Researcher: The target is small ribosomal subunit protein uS11 from Listeria monocytogenes serovar 1/2a.

Target sequence: MARKTNTRKRRVKKNIESGIAHIRSTFNNTIVMITDTHGNALAWSSAGSLGFKGSRKSTPFAAQMAAESAAKSAQEHGLKTLEVTVKGPGSGREAAIRALQAAGLEVTAIKDVTPVPHNGCRPPKRRRV

Starting antibody Fv: VH: QVQLVQSGAEVKKPGASVKVSCKASGYSFLYNPIHWVRQAPGQGLEWMGRIFPAPGLTKYAPRLQDRVTMTRDTSTSTVYMELSSLRSEDTAVYYCARLDPVSDDYWGQGTTVTVSS VL: DVVMTQSPLSLPVTLGQPASISCKSSQSVDSEDGFKTLNWFQQRPGQSPRRLIYWISNRLSGVPDRFSGSGSGTDFTLKISRVEAEDVGVYYCMQSDEDPYTFGQGTRLEIK

A model of the two together, with the target as the first chain:
Amino acid sequence: MARKTNTRKRRVKKNIESGIAHIRSTFNNTIVMITDTHGNALAWSSAGSLGFKGSRKSTPFAAQMAAESAAKSAQEHGLKTLEVTVKGPGSGREAAIRALQAAGLEVTAIKDVTPVPHNGCRPPKRRRV
Amino acid sequence: QVQLVQSGAEVKKPGASVKVSCKASGYSFLYNPIHWVRQAPGQGLEWMGRIFPAPGLTKYAPRLQDRVTMTRDTSTSTVYMELSSLRSEDTAVYYCARLDPVSDDYWGQGTTVTVSS
Amino acid sequence: DVVMTQSPLSLPVTLGQPASISCKSSQSVDSEDGFKTLNWFQQRPGQSPRRLIYWISNRLSGVPDRFSGSGSGTDFTLKISRVEAEDVGVYYCMQSDEDPYTFGQGTRLEIK
Repeated sequence: MARKTNTRKRRVKKNIESGIAHIRSTFNNTIVMITDTHGNALAWSSAGSLGFKGSRKSTPFAAQMAAESAAKSAQEHGLKTLEVTVKGPGSGREAAIRALQAAGLEVTAIKDVTPVPHNGCRPPKRRRV
Repeated sequence: QVQLVQSGAEVKKPGASVKVSCKASGYSFLYNPIHWVRQAPGQGLEWMGRIFPAPGLTKYAPRLQDRVTMTRDTSTSTVYMELSSLRSEDTAVYYCARLDPVSDDYWGQGTTVTVSS
Repeated sequence: DVVMTQSPLSLPVTLGQPASISCKSSQSVDSEDGFKTLNWFQQRPGQSPRRLIYWISNRLSGVPDRFSGSGSGTDFTLKISRVEAEDVGVYYCMQSDEDPYTFGQGTRLEIK
């Protein structure tokens, strides 16, 4: 009997050399999404999706791994340079940025887009974010 | 081009163990998790777990966690799924897959494991 | 575990006509970071599954625009606007919001 294989046409590799990394750093997780310059997703990773649990999700190591994972996936599309936007108070954001650079991506700008509290408003409870 | 190539079909008796390999190529093996998904004949898909190769970090479906072990060999870019104490209901096609939440998935060709007396 | 319930389980369709598949989850698919991790997979006869839709409604590269996903909360729908012969297969919804990842039972689409 002839062996059947999955013979879908090879996907056209996107040739997207510039993009935006969106790092969302919370007290419980670090999420790294990489988009093209139009906001279309190229790669996404998080400490949770990689399998880190509990307090280990909020460590610089888990953030580093999430950023490395997203970077490597995005580089499959030809990514070479990116701007970084960071949002949130978590401790992993610096580790994530360094990991993007260490993966070989040229970081051309870093923007902190964390909402600034107005008139002393407090953010929601951390463990629910 | 990303490829996941699995080991060949296995026939096992109840109570035995099976170890299926999945060799990855064409991408950064260490930094992308590999998932295992199985499908019994005529049935739907069941997620078994995943392994993140860099630290060797695993997560298993609770139904299987007492019987499944996932490992990797970084020198050969290969992951392994071992299922012990086999039962007839473990008869299935076992897939390894790189499941990226926002980009294309890559699936191995599947490995048929048959458990029969 | 999040239970994913599909209907119908068998869906005979005339070529060129629309098809609609329902998926209901036992709890809201709403990750802590706001990403809605509801996916649709297609499995053609004799092939490995492939993802068509991620985040409820986003088509993956190479997926024809006749496929669309929609929904919110616990209720989700995959639609095929005009069924073609190549669409024969089994369709699965899957949540990847929390571990373990769970699939619906599958909907077998056939040409009648």

Modeller: All structures and binding changes here are computed predictions, not experimental observations.

Researcher: Numbering each chain sequentially, the first step is VL E32I+F35V+S61W. What happens?

Modeller: VL F35 rests on target I31, M33 and W44, while VL E32 grazes target N28 and R128, and VL S61 grazes R11. The step is expected to reduce affinity. The pose shifts, and the isoleucine reaches target I31 and the tryptophan K9 to R11, but the valine keeps only W44. Losing the phenylalanine ring may outweigh those additions.

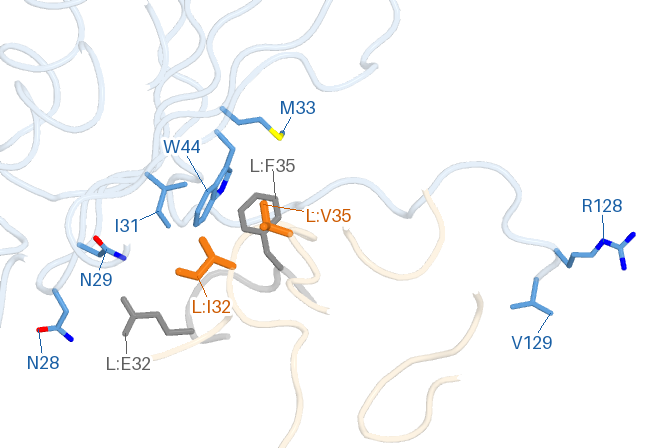
VL F35V+E32I near target I31, M33 and W44, with old side chains gray, new ones orange and target residues blue. The close-ups each come from a single predicted structure, whose polar contacts are dashed; the text counts only contacts that most of the models share.

Researcher: What about VL D30V?

Modeller: The aspartate has no lasting target contact. Replacing it is predicted to impair binding. Valine makes none either, so the effect is probably indirect: the Fv shifts, separating VH R50 from target G48 and VL F35 from target M33.

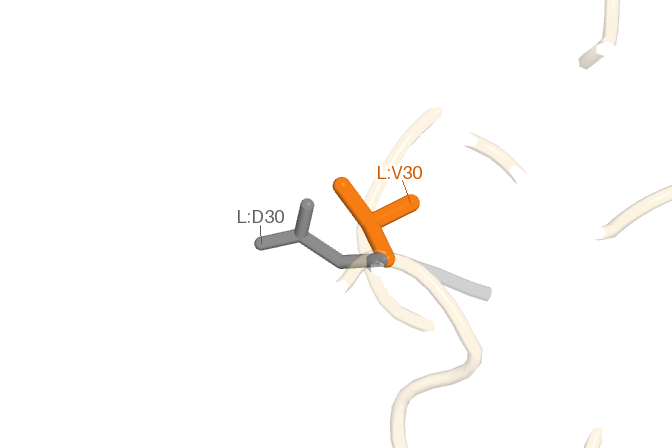
VL D30V, with no target residue close enough to draw.

Researcher: And VH P33A?

Modeller: This CDR-H1 proline lies against target L50. Affinity is expected to fall. Alanine loses the contact and the pose moves, suggesting that a methyl group cannot replace the ring against this leucine.

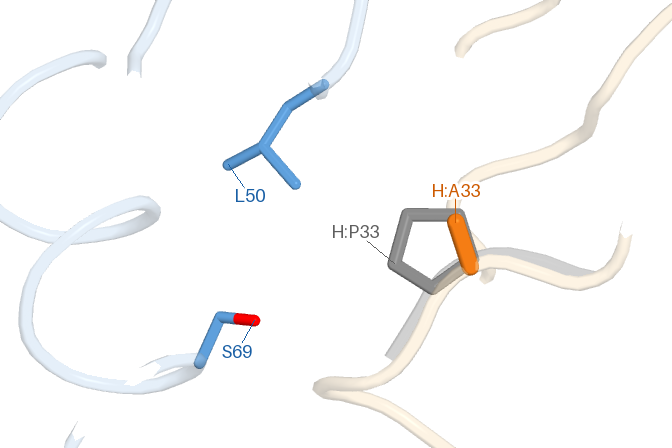
VH P33A beside target L50 and S69.

Researcher: How does VH Y31Q+F52Y+D104Q+Y106E fare?

Modeller: VH Y31 contacts target M65, E68, S69 and K72, and VH F52 meets target L50, F52 and M65. VH D104 and Y106 hold target R11. The step is predicted to impair binding severely. No reliable pose emerges, so the loss of aromatic packing is only a possible cause.

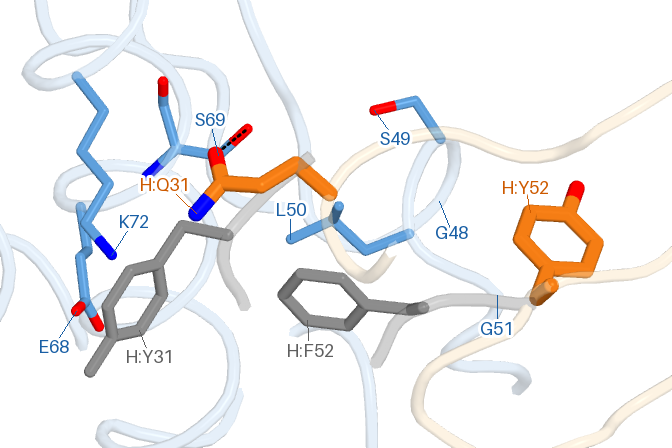
VH Y31Q+F52Y with target L50, E68, S69 and K72.

Researcher: What about VH Y31V+N32Y+D104E?

Modeller: VH Y31 lies along a target helix, VH N32 hydrogen-bonds to its S73, and VH D104 forms a salt bridge with target R11. A large reduction in affinity is expected. The new contacts are uncertain. Valine may cover the helix poorly, but no single mutation can be blamed.

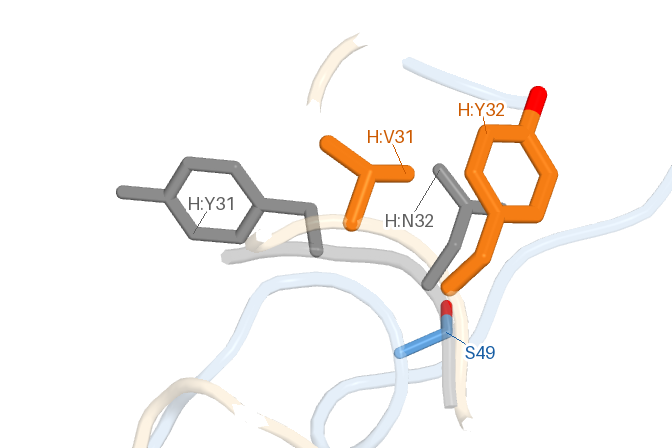
VH Y31V+N32Y near target S49, with the old binder overlaid on the new pose.

Researcher: And VH R50T+F52D+V102I with VL E32V?

Modeller: VH R50 hydrogen-bonds to the target backbone at G48 and S49, VH F52 covers the patch around target L50, and VH V102 touches target A41, A43 and W44. VL E32 is peripheral. Predicted binding is greatly impaired, with no trustworthy pose. Placing aspartate against a hydrophobic patch is one plausible cost.

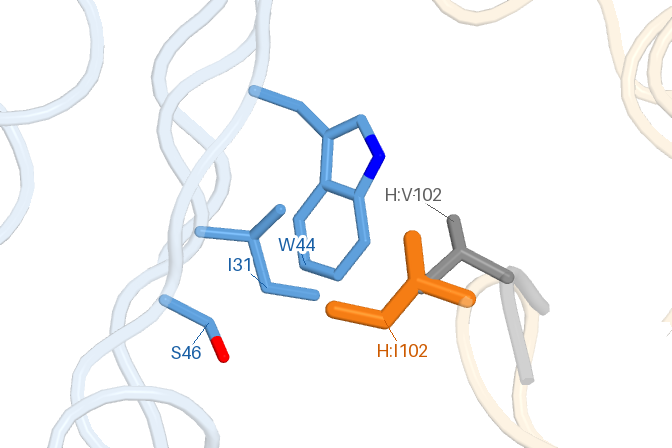
VH V102I near target I31, W44 and S46, with the old binder overlaid on the new pose.

Researcher: What does VH N32F+P101L with VL D30E do?

Modeller: VH N32 bonds to target S73, VH P101 touches target W44, and VL D30 has no partner. Expected affinity is about unchanged. Phenylalanine lies on target K72 and S73, leucine keeps W44, and glutamate brushes A2 and R127. The shifted pose trades several CDR-L1 contacts, so gains and losses may cancel.

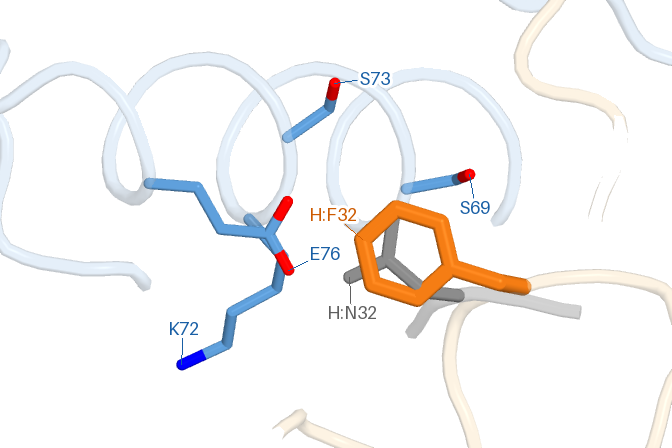
VH N32F with target S69, K72, S73 and E76.

Researcher: And VH N32F+D104N with VL D30V?

Modeller: The template is still the starting Fv, with VH N32 on target S73, VH D104 paired with target R11, and VL D30 free. This combination is predicted to improve binding greatly and becomes the template. Phenylalanine packs against target K72 and S73, while neither the asparagine nor the valine has a steady partner. The ring may suit the lysine's hydrocarbon stem, but the contacts don't explain so large a gain: VH N32F also appears in a neutral step, and VL D30V alone is unfavorable.

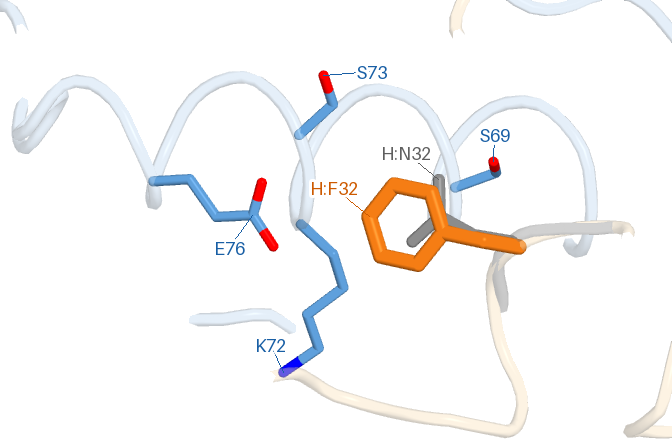
VH N32F beside target K72 and S73.

Researcher: From there, what about VH F32H with VL E32D+P100F?

Modeller: VH F32 sits on target K72 and S73, and neither VL residue has a stable contact. Predicted binding stays about level. Histidine keeps the packing and hydrogen-bonds to target S73, while both VL positions remain unengaged. One flat ring apparently substitutes for another.

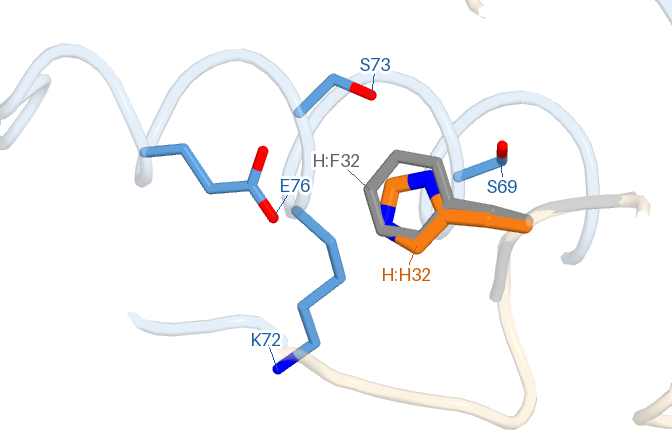
VH F32H with target S69, K72, S73 and E76.

Researcher: How about VH L57I+T58I+N104L?

Modeller: Only VH L57 touches the target, at G51 and F52. The step is expected to reduce affinity slightly. VH I57 keeps both contacts, VH I58 makes none, and VH L104 reaches target V12. The contacts offer no clear explanation.

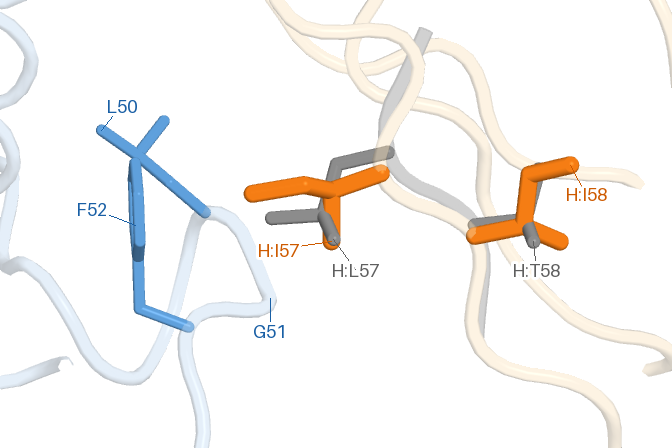
VH L57I+T58I near target L50, G51 and F52.

Researcher: And VH F32H by itself?

Modeller: The template's phenylalanine again covers target K72 and S73. No appreciable change in affinity is predicted, so it stays. Histidine covers the same pair, here without the hydrogen bond, suggesting that ring packing is sufficient.

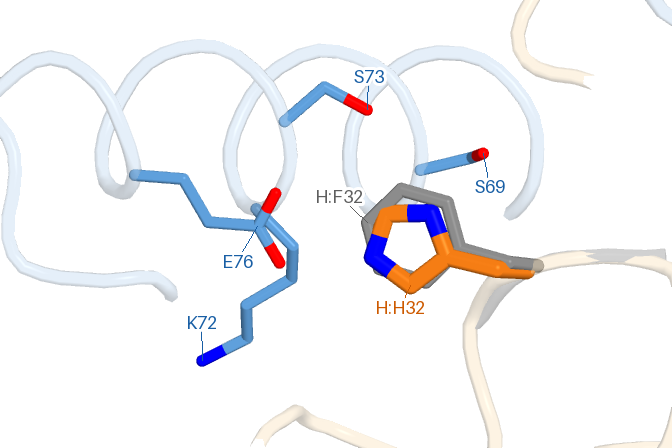
VH F32H beside target K72 and S73.

Researcher: What about VH P55V+D100E with VL V29I+T37Y?

Modeller: VH D100 sits near the like-charged target E76, and the others lack steady contacts. The step is predicted to improve binding slightly and becomes the template. In a shifted pose, VH V55 meets target F61 and M65, and VL Y37 meets target W44 and V129. VH E100 skims target W44 and S69, VL I29 stays free, and VH S103 gains hydrogen bonds to target L42 and S73. Added hydrophobic packing and reduced repulsion could both contribute.

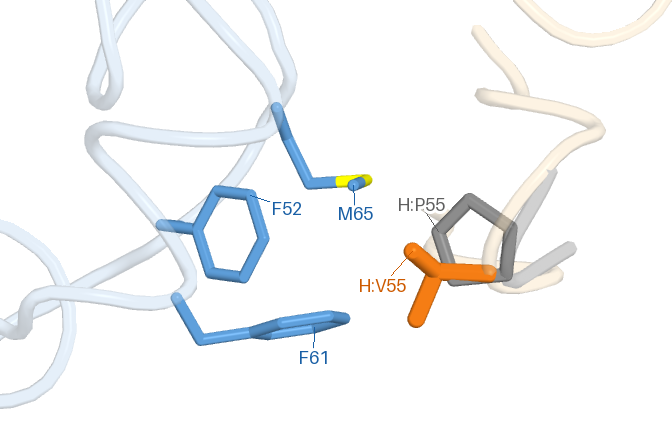
VH P55V with target F52, F61 and M65.

Researcher: And VH A54K?

Modeller: This CDR-H2 alanine only just reaches target M65. The mutation is expected to enhance affinity slightly and is carried forward. Lysine packs along target M65 and forms a salt bridge with E68, so both its long stem and its charged tip probably help.

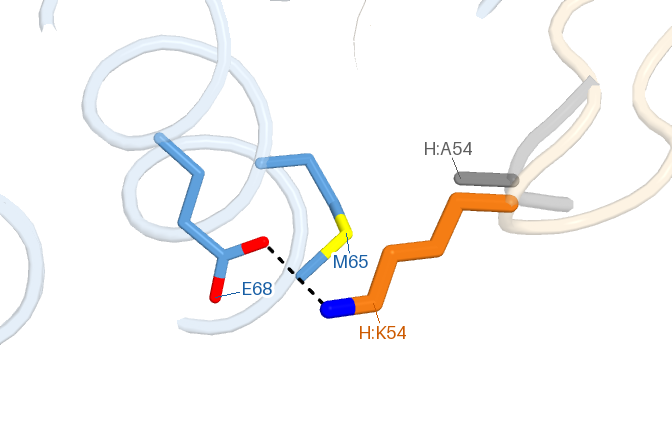
VH A54K with target M65 and E68.

Researcher: What does VH N104S do?

Modeller: The asparagine has no persistent target contact. Predicted binding is essentially unchanged, and the template stays. Serine and VH Y106 both hydrogen-bond to target R11, while VH K59 nears the like-charged target K53. The new bonds may be worth little, or be offset by repulsion.

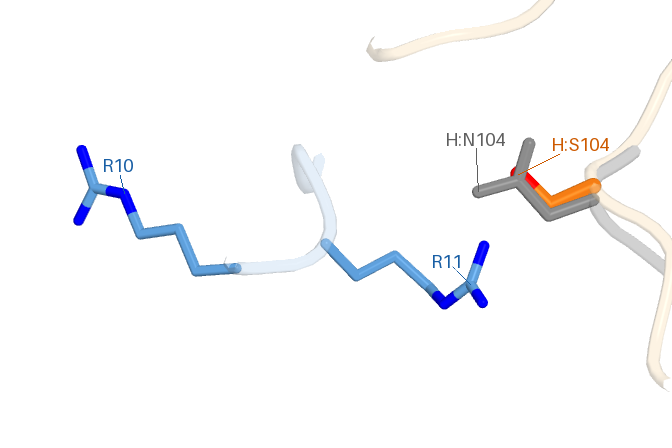
VH N104S near target R10 and R11.

Researcher: Which design is best overall?

Modeller: The one carrying VH N32F+A54K+P55V+D100E+D104N and VL V29I+D30V+T37Y, which is predicted to bind far better than the start, in a confident pose.

Its sequence: VH: QVQLVQSGAEVKKPGASVKVSCKASGYSFLYFPIHWVRQAPGQGLEWMGRIFPKVGLTKYAPRLQDRVTMTRDTSTSTVYMELSSLRSEDTAVYYCARLEPVSNDYWGQGTTVTVSS VL: DVVMTQSPLSLPVTLGQPASISCKSSQSIVSEDGFKYLNWFQQRPGQSPRRLIYWISNRLSGVPDRFSGSGSGTDFTLKISRVEAEDVGVYYCMQSDEDPYTFGQGTRLEIK

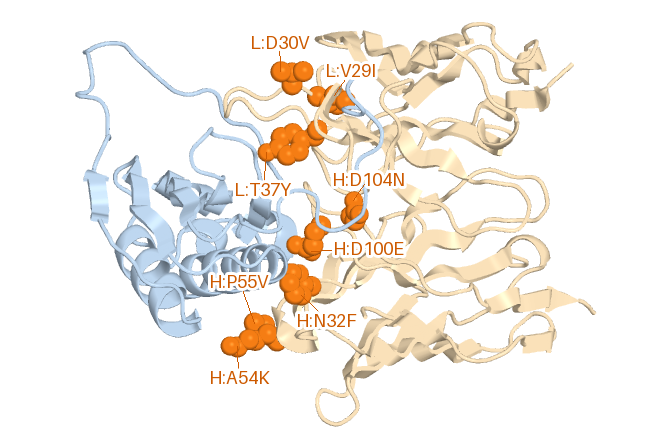
The final complex, with the target pale blue, the binder pale orange and side chains that differ from the start as orange spheres.

Researcher: What does this target want from a binder?

Modeller: The predictions favor rings at VH 31 and 32 along the target helix bearing K72 and S73, with phenylalanine or histidine serving at 32. Positive side chains at VH 54 and 98 pair with that helix's E68 and E76.

They also favor covering two hydrophobic patches. VH P33, F52, V55 and L57 cover target L50, F52, F61 and M65, with VH R50 bonding to the adjacent backbone. VH P101 and V102 and the aromatic VL F35, Y37 and W55 surround target W44. Contacts with target R11 appear dispensable.

The predictions argue against shrinking VH P33. Less certainly, because these mutations come in groups, they also disfavor removing the rings at VH 31 or VL 35, or making VH 52 more polar.